# Mutating a minibinder against a Eubacteriales dioxygenase

The starting design is a 67-residue minibinder with three helices and no reliably predicted position on its target, a Eubacteriales dioxygenase related to 2-nitropropane dioxygenase. All structures and effects on binding here are computed, not measured.

Starting design: SLLEKVREYMIEAGFPPKAIPENMEDFSAMLEHAEGEGTDTPQETFEKYLEVLKDLFKFAKKRNGLN

Target: MANKIVHEKGKAFDVSSMHGKWCNITFVGNDIGYAQVGIIGSGRDYIYFQYKDRKGIAAKSFIKDLTECRMNERKLKRQQELIVEENWDEGKNPYEMFLGKRCDIHIHSTHMFEGNPGLFAALILETEQGRVTVKENGKTFDLNQYMITGMMESQYE

This is the structural model for those sequences.
């Protein structure tokens, strides 16, 4: 049976029981989630995950649920070992871990706006309290930290 | 009322009409996506979420040419 943690508003969203496991991350609304990623840690506001050699992060505030999933043998052979870190320091801006890296970025989609696509292979230029500055295809975006549902290192840096 | 203040602010900020709540039900649904503390009033929750909404609108406008 698959274990599942549902995010209940107003309660701590503790996902520590999923550390070291492969999970699907489902976001609220129409936000695009993450399928079959390995959970390598969590903090107060974020979940840290991995797929192959790519590190990722997801914001707890947008997560609807986290469900343990099974990896078939062929997919599992392509993964790196999940090394769980007990004490994630989220700091003033958790996206600091991606400085200088290219990332695929998921942006929160609301019913108030049509089309709110993420950014692909965006270079993380700068992080500061509440802000993330990125560059995608020559265009620079100054993102509010809290508009990001998740981010993952691009397949090729 | 809080709804009227919200509507005034969003109109001044240039939000498209379909994005602006017209009643308390729409406003409540909008707040379901807001990040807030359990002790926050609806106004406090909206104010925190409003900064995110402003940046989302600015991003969408720059990214996709929304008007």
């Amino acid at each position: 049976m698959a274990n599942k943690i549902v995010h209940e508003k107003g309660k701590a969203f503790d996902v520590s029981s999923m550390h070291g496991k492969w999970c699907n991350i489902t976001f609220v609304g129409n936000d695009i989630g993450y399928a079959q990623v390995g959970i390598i840690g969590s903090g107060r506001d974020y979940i840290y995950f991995q797929y192959k050699d790519r590190k990722g992060i997801a914001a707890k505030s947008f997560i609807k649920d986290l469900t343990e999933c099974r990896m078939n043998e062929r997919k599992l052979k392509r993964q790196q070992e999940l090394i769980v870190e007990e004490n994630w320091d989220e700091g003033k801006n958790p996206y600091e871990m991606f400085l200088g890296k290219r990332c695929d970025i998921h942006i929160h989609s609301t019913h108030m706006f049509e089309g709110n696509p993420g950014l692909f292979a965006a270079l993380i230029l700068e992080t500061e309290q509440g802000r993330v500055t990125v560059k995608e295809n020559g265009k620079t975006f100054d993102l509010n930290q809290y508009m990001i549902t998740g981010m993952m290192e691009s397949q090729y840096e | 009322s809080l709804l009227e203040k919200v509507r005034e602010y969003m109109i001044e900020a240039g939000f498209p009409p379909k994005a602006i709540p017209e009643n308390m039900e729409d406003f409540s649904a909008m707040l379901e996506h807001a990040e807030g503390e359990g002790t926050d009033t609806p106004q406090e929750t909206f104010e925190k979420y409003l900064e995110v909404l402003k940046d989302l609108f600015k991003f969408a406008k720059k990214r996709n040419g929304l008007n």

Each design mutates the parent, meaning the best binder so far.

## 1. Position 63

Is R to V at position 63 a favourable change for binding?

Prediction: No, unfavourable. A long, positive side chain in helix 3 becomes short and nonpolar. Neither version has a dependable pose, so no contact explains the loss.

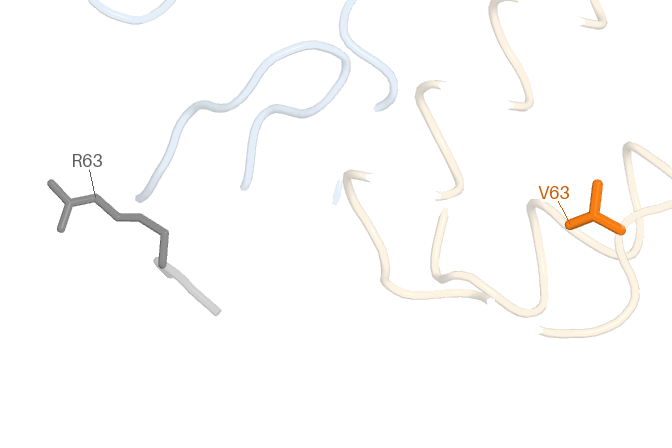
R to V at position 63, parent overlaid on the new pose, with the old side chain gray, the new one orange and no target residue (blue in close-ups) near enough to draw. In every panel, a dashed line is a polar contact in that particular model; some don't hold up in repeat predictions, and the text doesn't count them.

## 2. Positions 33, 52 and 62

Do H to S at position 33, V to Y at position 52 and K to D at position 62 strengthen, weaken or preserve binding?

Prediction: They weaken it. Helix 2 loses a ring, while helix 3 gains one and has a charge reversed. Placement stays uncertain, and no single mutation can be blamed.

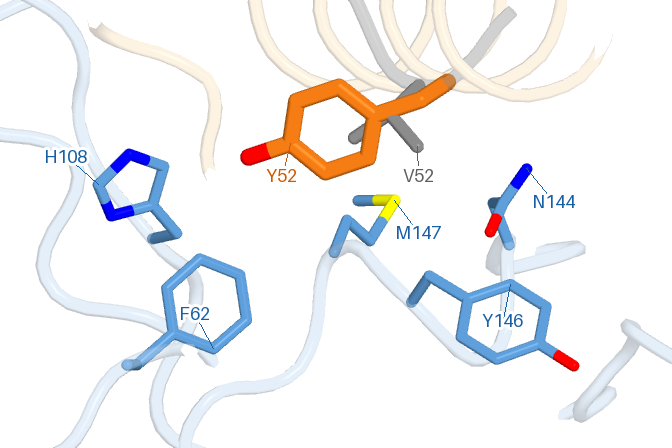
V to Y at position 52, with target F62, H108, N144, Y146 and M147.

## 3. Positions 35, 62 and 63

Are E to M at position 35, K to I at position 62 and R to D at position 63 likely to strengthen binding?

Prediction: No, they probably weaken it. Helix 2 loses an acid, and two positive residues in helix 3 turn nonpolar and negative, with no trustworthy contacts to interpret.

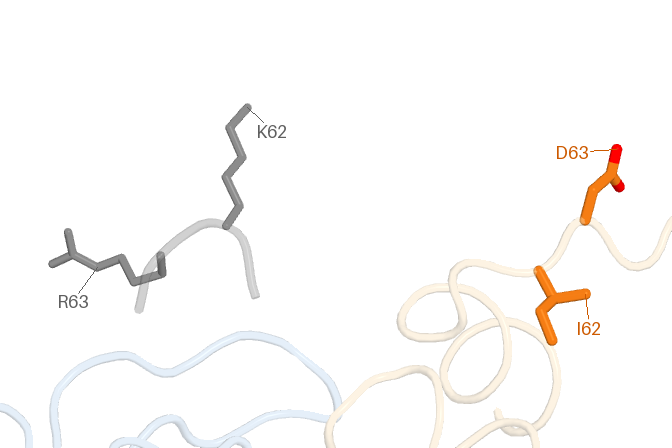
R to D at position 63 and K to I at position 62, parent overlaid, with no target residue nearby.

## 4. Positions 53, 56 and 59

Are L to R at position 53, L to K at position 56 and F to Y at position 59 favourable for binding?

Prediction: No, unfavourable. Two charges and a hydroxyl enter a hydrophobic stretch of helix 3. This may disturb packing, though the binding geometry is unresolved.

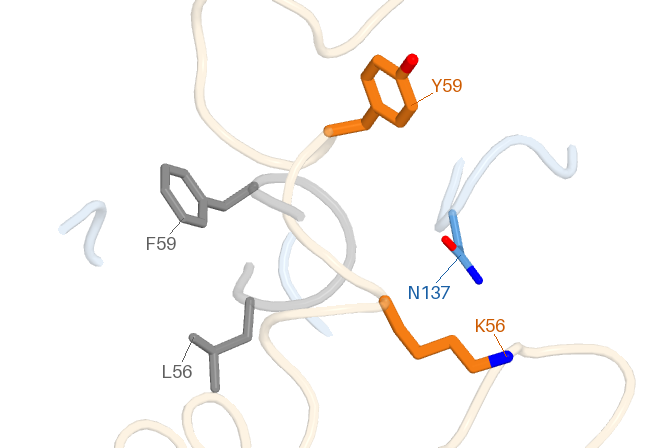
F to Y at position 59 and L to K at position 56, parent overlaid, with target N137.

## 5. Positions 59, 62 and 63

What is the best estimate for F to V at position 59, K to Q at position 62 and R to Q at position 63?

Prediction: Binding weakens, by this estimate. Helix 3 gives up an aromatic ring and two positive charges without settling on the target.

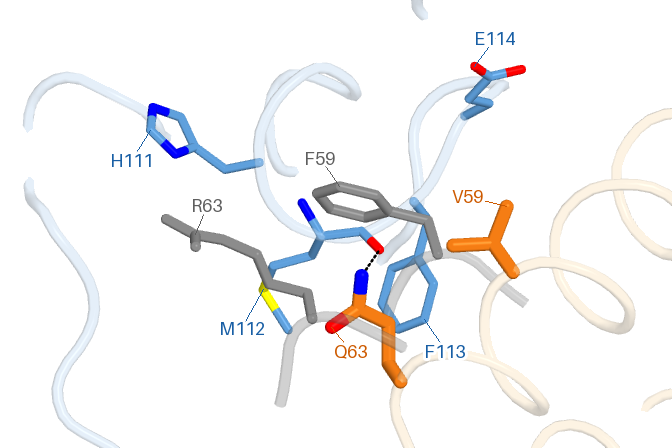
F to V at position 59 and R to Q at position 63, parent overlaid, with target H111, M112, F113 and E114.

## 6. Positions 19, 63 and 64

Are A to F at position 19, R to D at position 63 and N to T at position 64 likely to strengthen binding?

Prediction: No, they probably weaken it. Helix 2 gains bulk, and helix 3 takes a charge reversal and a branched side chain. The cause remains open.

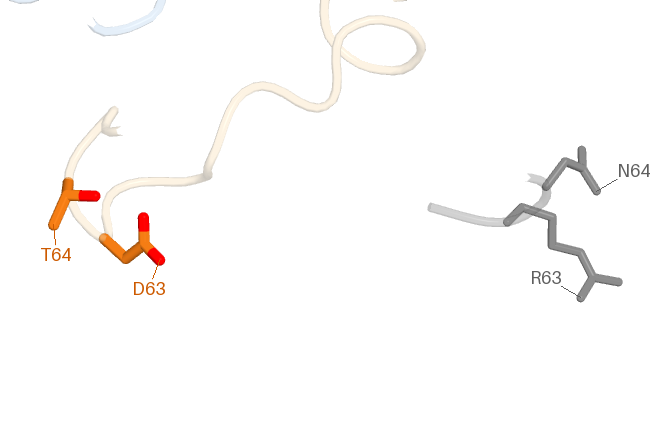
R to D at position 63 and N to T at position 64, parent overlaid, with no target residue nearby.

## 7. Position 62

Is K to F at position 62 a favourable change?

Prediction: No, unfavourable. A flexible, charged residue in helix 3 becomes aromatic, with no identifiable target partner for the ring.

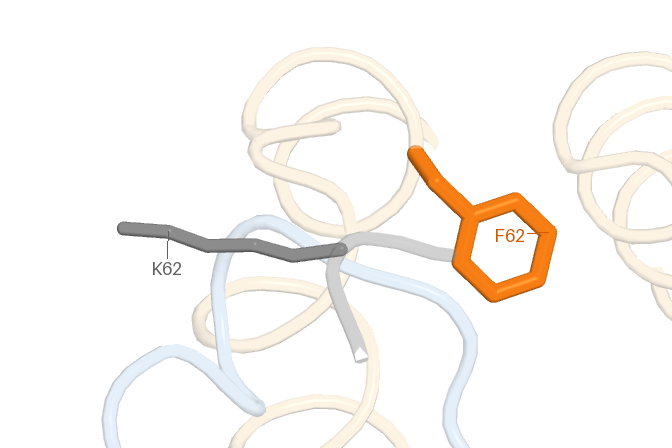
K to F at position 62, parent overlaid, with no target residue in range.

## 8. Positions 32, 33 and 59

Do E to A at position 32, H to Y at position 33 and F to E at position 59 strengthen, weaken or preserve binding?

Prediction: They weaken it. Helix 2 loses a charge and gains a larger ring, while helix 3 trades a ring for an acid. Docking is too uncertain to say which matters.

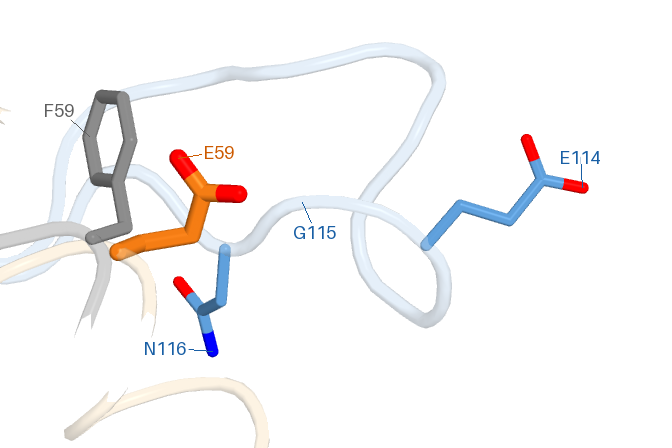
F to E at position 59, parent overlaid, with target E114, G115 and N116.

## 9. Positions 8, 30 and 41

Are E to K at position 8, M to F at position 30 and T to S at position 41 likely to strengthen binding?

Prediction: No, probably neutral. Helix 1 has a charge reversed, the helix 2 site stays hydrophobic and a loop loses a methyl group. No clear pose emerges, and the starting design remains the parent.

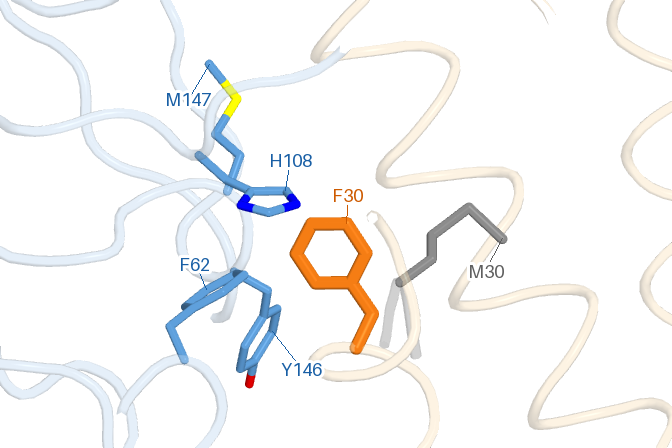
M to F at position 30, parent overlaid, with target F62, H108, Y146 and M147.

## 10. Positions 19, 52 and 66

Are A to L at position 19, V to M at position 52 and L to K at position 66 favourable for binding?

Prediction: No, unfavourable. Nonpolar side chains grow in helices 2 and 3, and the end of helix 3 gains a charge. No reliable contacts account for the result.

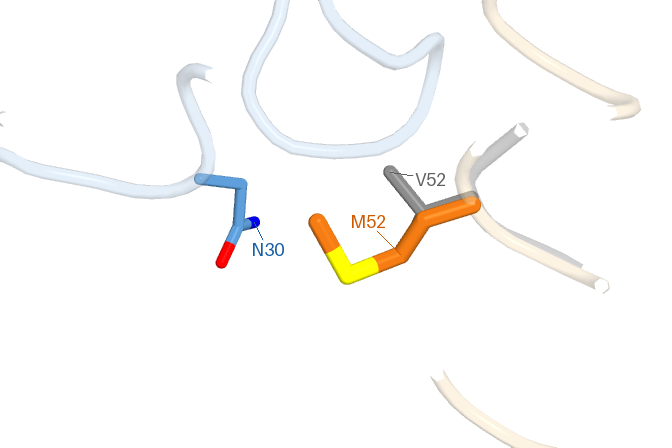
V to M at position 52, parent overlaid, with target N30.

## 11. Position 59

Does F to I at position 59 strengthen, weaken or preserve binding?

Prediction: It weakens it, by this estimate. Both residues are hydrophobic, so size or ring shape may matter at this helix 3 site, although neither design has a settled pose.

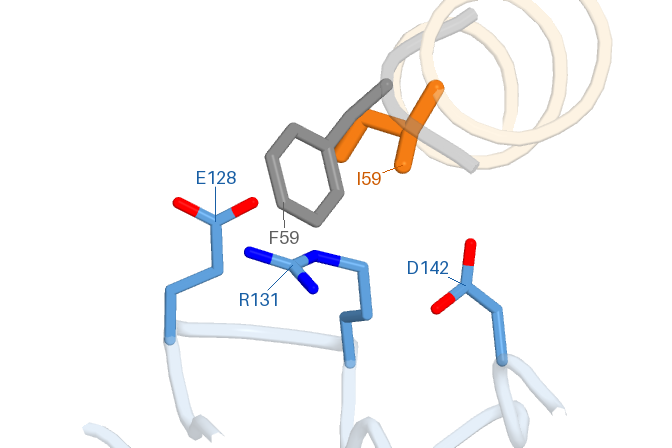
F to I at position 59, parent overlaid, with target E128, R131 and D142.

## 12. Positions 52, 56 and 59

Are V to K at position 52, L to W at position 56 and F to Y at position 59 likely to strengthen binding?

Prediction: No, they probably weaken it. Added charge, bulk and polarity may spoil the hydrophobic face of helix 3, but its placement is still undetermined.

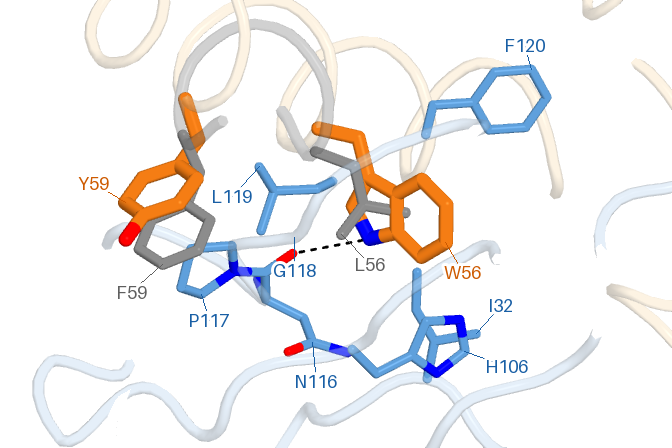
F to Y at position 59 and L to W at position 56, parent overlaid, with target residues including H106, P117, L119 and F120.

## 13. Position 63

Is R to S at position 63 a favourable change?

Prediction: No, unfavourable. Polar serine, like nonpolar valine, falls short of arginine. That suggests reach or positive charge is useful here, though no firm contacts confirm it.

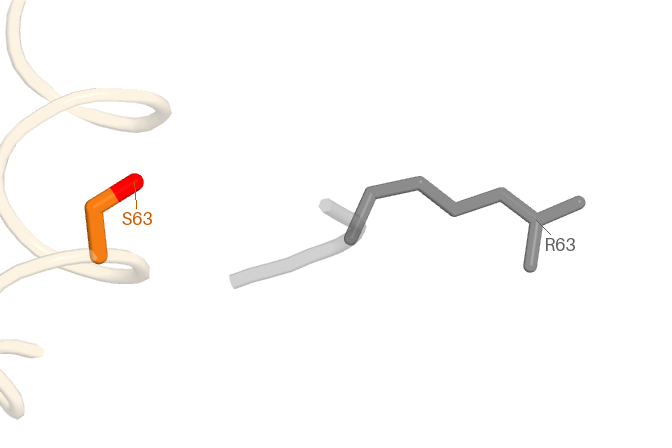
R to S at position 63, parent overlaid, with no target residue nearby.

## 14. Position 36

Does G to A at position 36 strengthen, weaken or preserve binding?

Prediction: It strengthens it greatly, and this design becomes the parent. The binder now has a defined pose, with helices 2 and 3 against the target. A36 itself makes no consistent target contact. Alanine favours a helix more than flexible glycine does, so it may help by steadying helix 2.

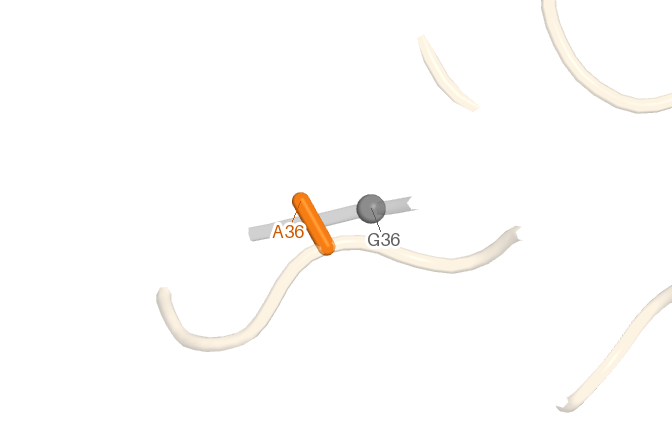
G to A at position 36, parent overlaid, with no target residue in range.

## 15. Position 56

Is L to I at position 56 likely to strengthen binding?

Prediction: No, it probably weakens it greatly. In the parent, L56 of helix 3 nestles against target M112, F113 and M147. With isoleucine, the defined pose is lost. Branching nearer the backbone may fit this hydrophobic patch, or the helix, less well.

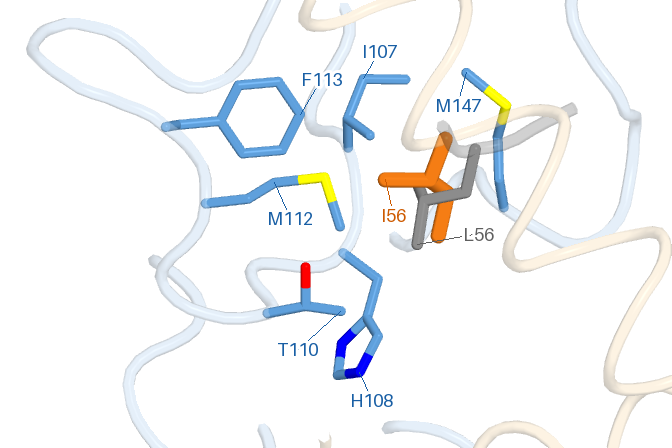
L to I at position 56, with target residues including M112, F113 and M147.

## 16. Positions 18, 37 and 55

Are K to R at position 18, E to D at position 37 and D to E at position 55 favourable for binding?

Prediction: No, strongly unfavourable. In the parent's helix 2, K18 touches target M112 and hydrogen-bonds through its backbone to target H111, while E37 forms a salt bridge with target R44. In helix 3, D55 pairs with target R131 and hydrogen-bonds to target N144. The mutations keep every charge, yet the pose becomes unreliable, suggesting that length or shape matters at one or more of these sites.

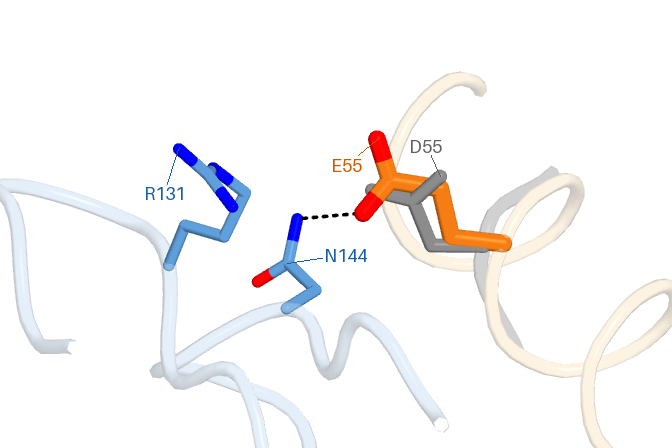
D to E at position 55, with target R131 and N144.

## 17. Positions 23, 26 and 40

Do N to L at position 23, D to F at position 26 and D to E at position 40 strengthen, weaken or preserve binding?

Prediction: They strengthen it, and all three join A36 in the new parent. In helix 2, L23 meets target M112, where N23 has no lasting contact. F26 lies against target F62 and H108, replacing a hydrogen bond from the D26 backbone to H108. Loop position 40 has no regular partner either way.

The pose shifts: binder F15 and P16 reach target M112 and binder K18 leans on target H111, while binder M30 leaves target H108 and binder H33 leaves target Y46. Better nonpolar packing plausibly explains the gain, but no mutation is tested alone.

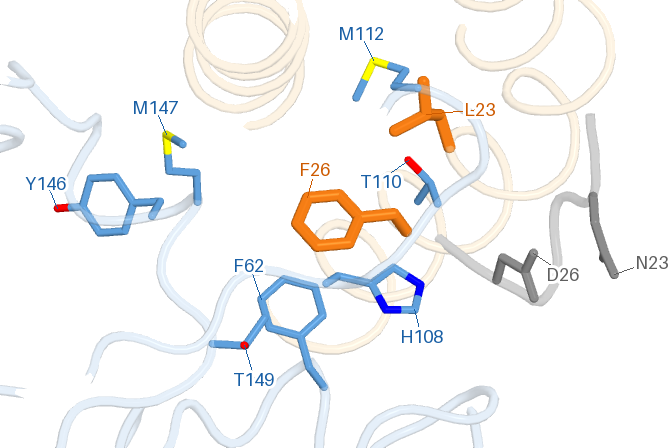
D to F at position 26 and N to L at position 23, parent overlaid, with target residues including F62, H108 and M112.

## 18. Position 33

Is H to R at position 33 likely to strengthen binding?

Prediction: No, it probably weakens it greatly. H33 in helix 2 hydrogen-bonds to target D45 and the backbone of target R44, and rests against target K60 and S61. Arginine keeps only the S61 contact, perhaps because a long, positive side chain sits poorly near R44 and K60.

Further along, binder A19 loses target M112, and binder E22 loses target T110 and its bond to the H111 backbone. New contacts from binder K18 to target H111 and binder L23 to target T110 apparently do not compensate.

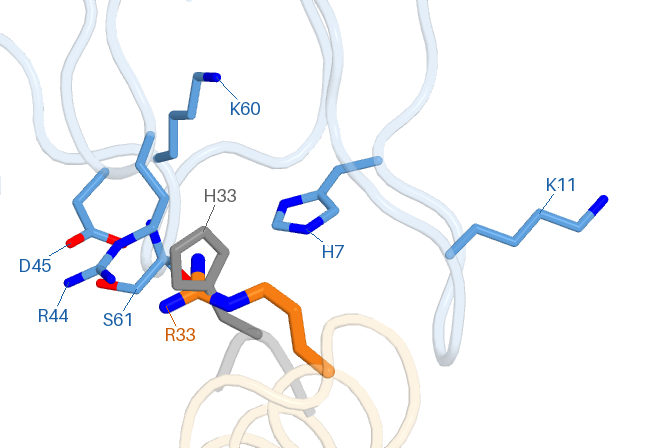
H to R at position 33, with target residues including R44, D45, K60 and S61.

## What does this target want from a binder?

Design 17 is the best overall, predicted to bind far better than the start. It carries L23, F26, A36 and E40.

Final design: SLLEKVREYMIEAGFPPKAIPELMEFFSAMLEHAEAEGTETPQETFEKYLEVLKDLFKFAKKRNGLN

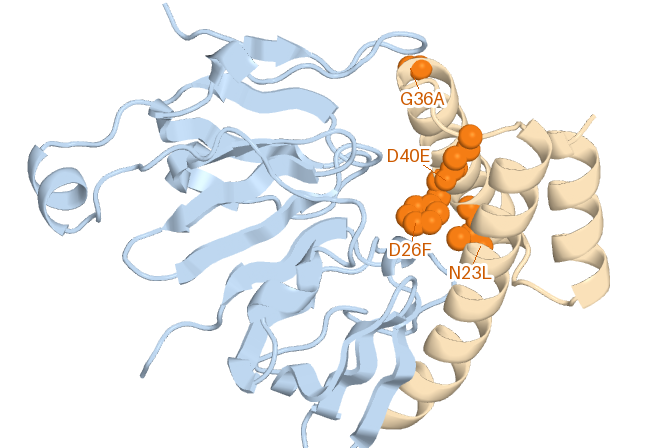
The final complex, with the target pale blue, the binder pale orange and side chains that differ from the start as orange spheres.

The predictions favour a closely fitted hydrophobic face on helix 3. Binder F59 sits among target I107, F113, L119, F141, L143 and M147, and binder V52 and L56 also cover M147. Phenylalanine at 59 and leucine at 56 each fare better than isoleucine.

On helix 2, they favour alanine over glycine at 36, which in the final pose touches target G10 and K11. They also support nonpolar side chains facing target M112 (binder A19 and L23) and target F62 (binder F26 and M30), though individual contributions are untested.

Polar contacts surround this packing. Binder E22 hydrogen-bonds to target H111 and binder H33 to target D45, while binder D55 and R63 form salt bridges with target R131 and E136, respectively. R63 also reaches the backbone of target P117 and G118, which may explain why shorter replacements fare worse.

The predictions argue against charges on the hydrophobic face, arginine at 33 and small residues at 63. They also caution against assuming that a similar side chain is a safe substitute, since shape and reach appear to matter here alongside charge and hydrophobicity.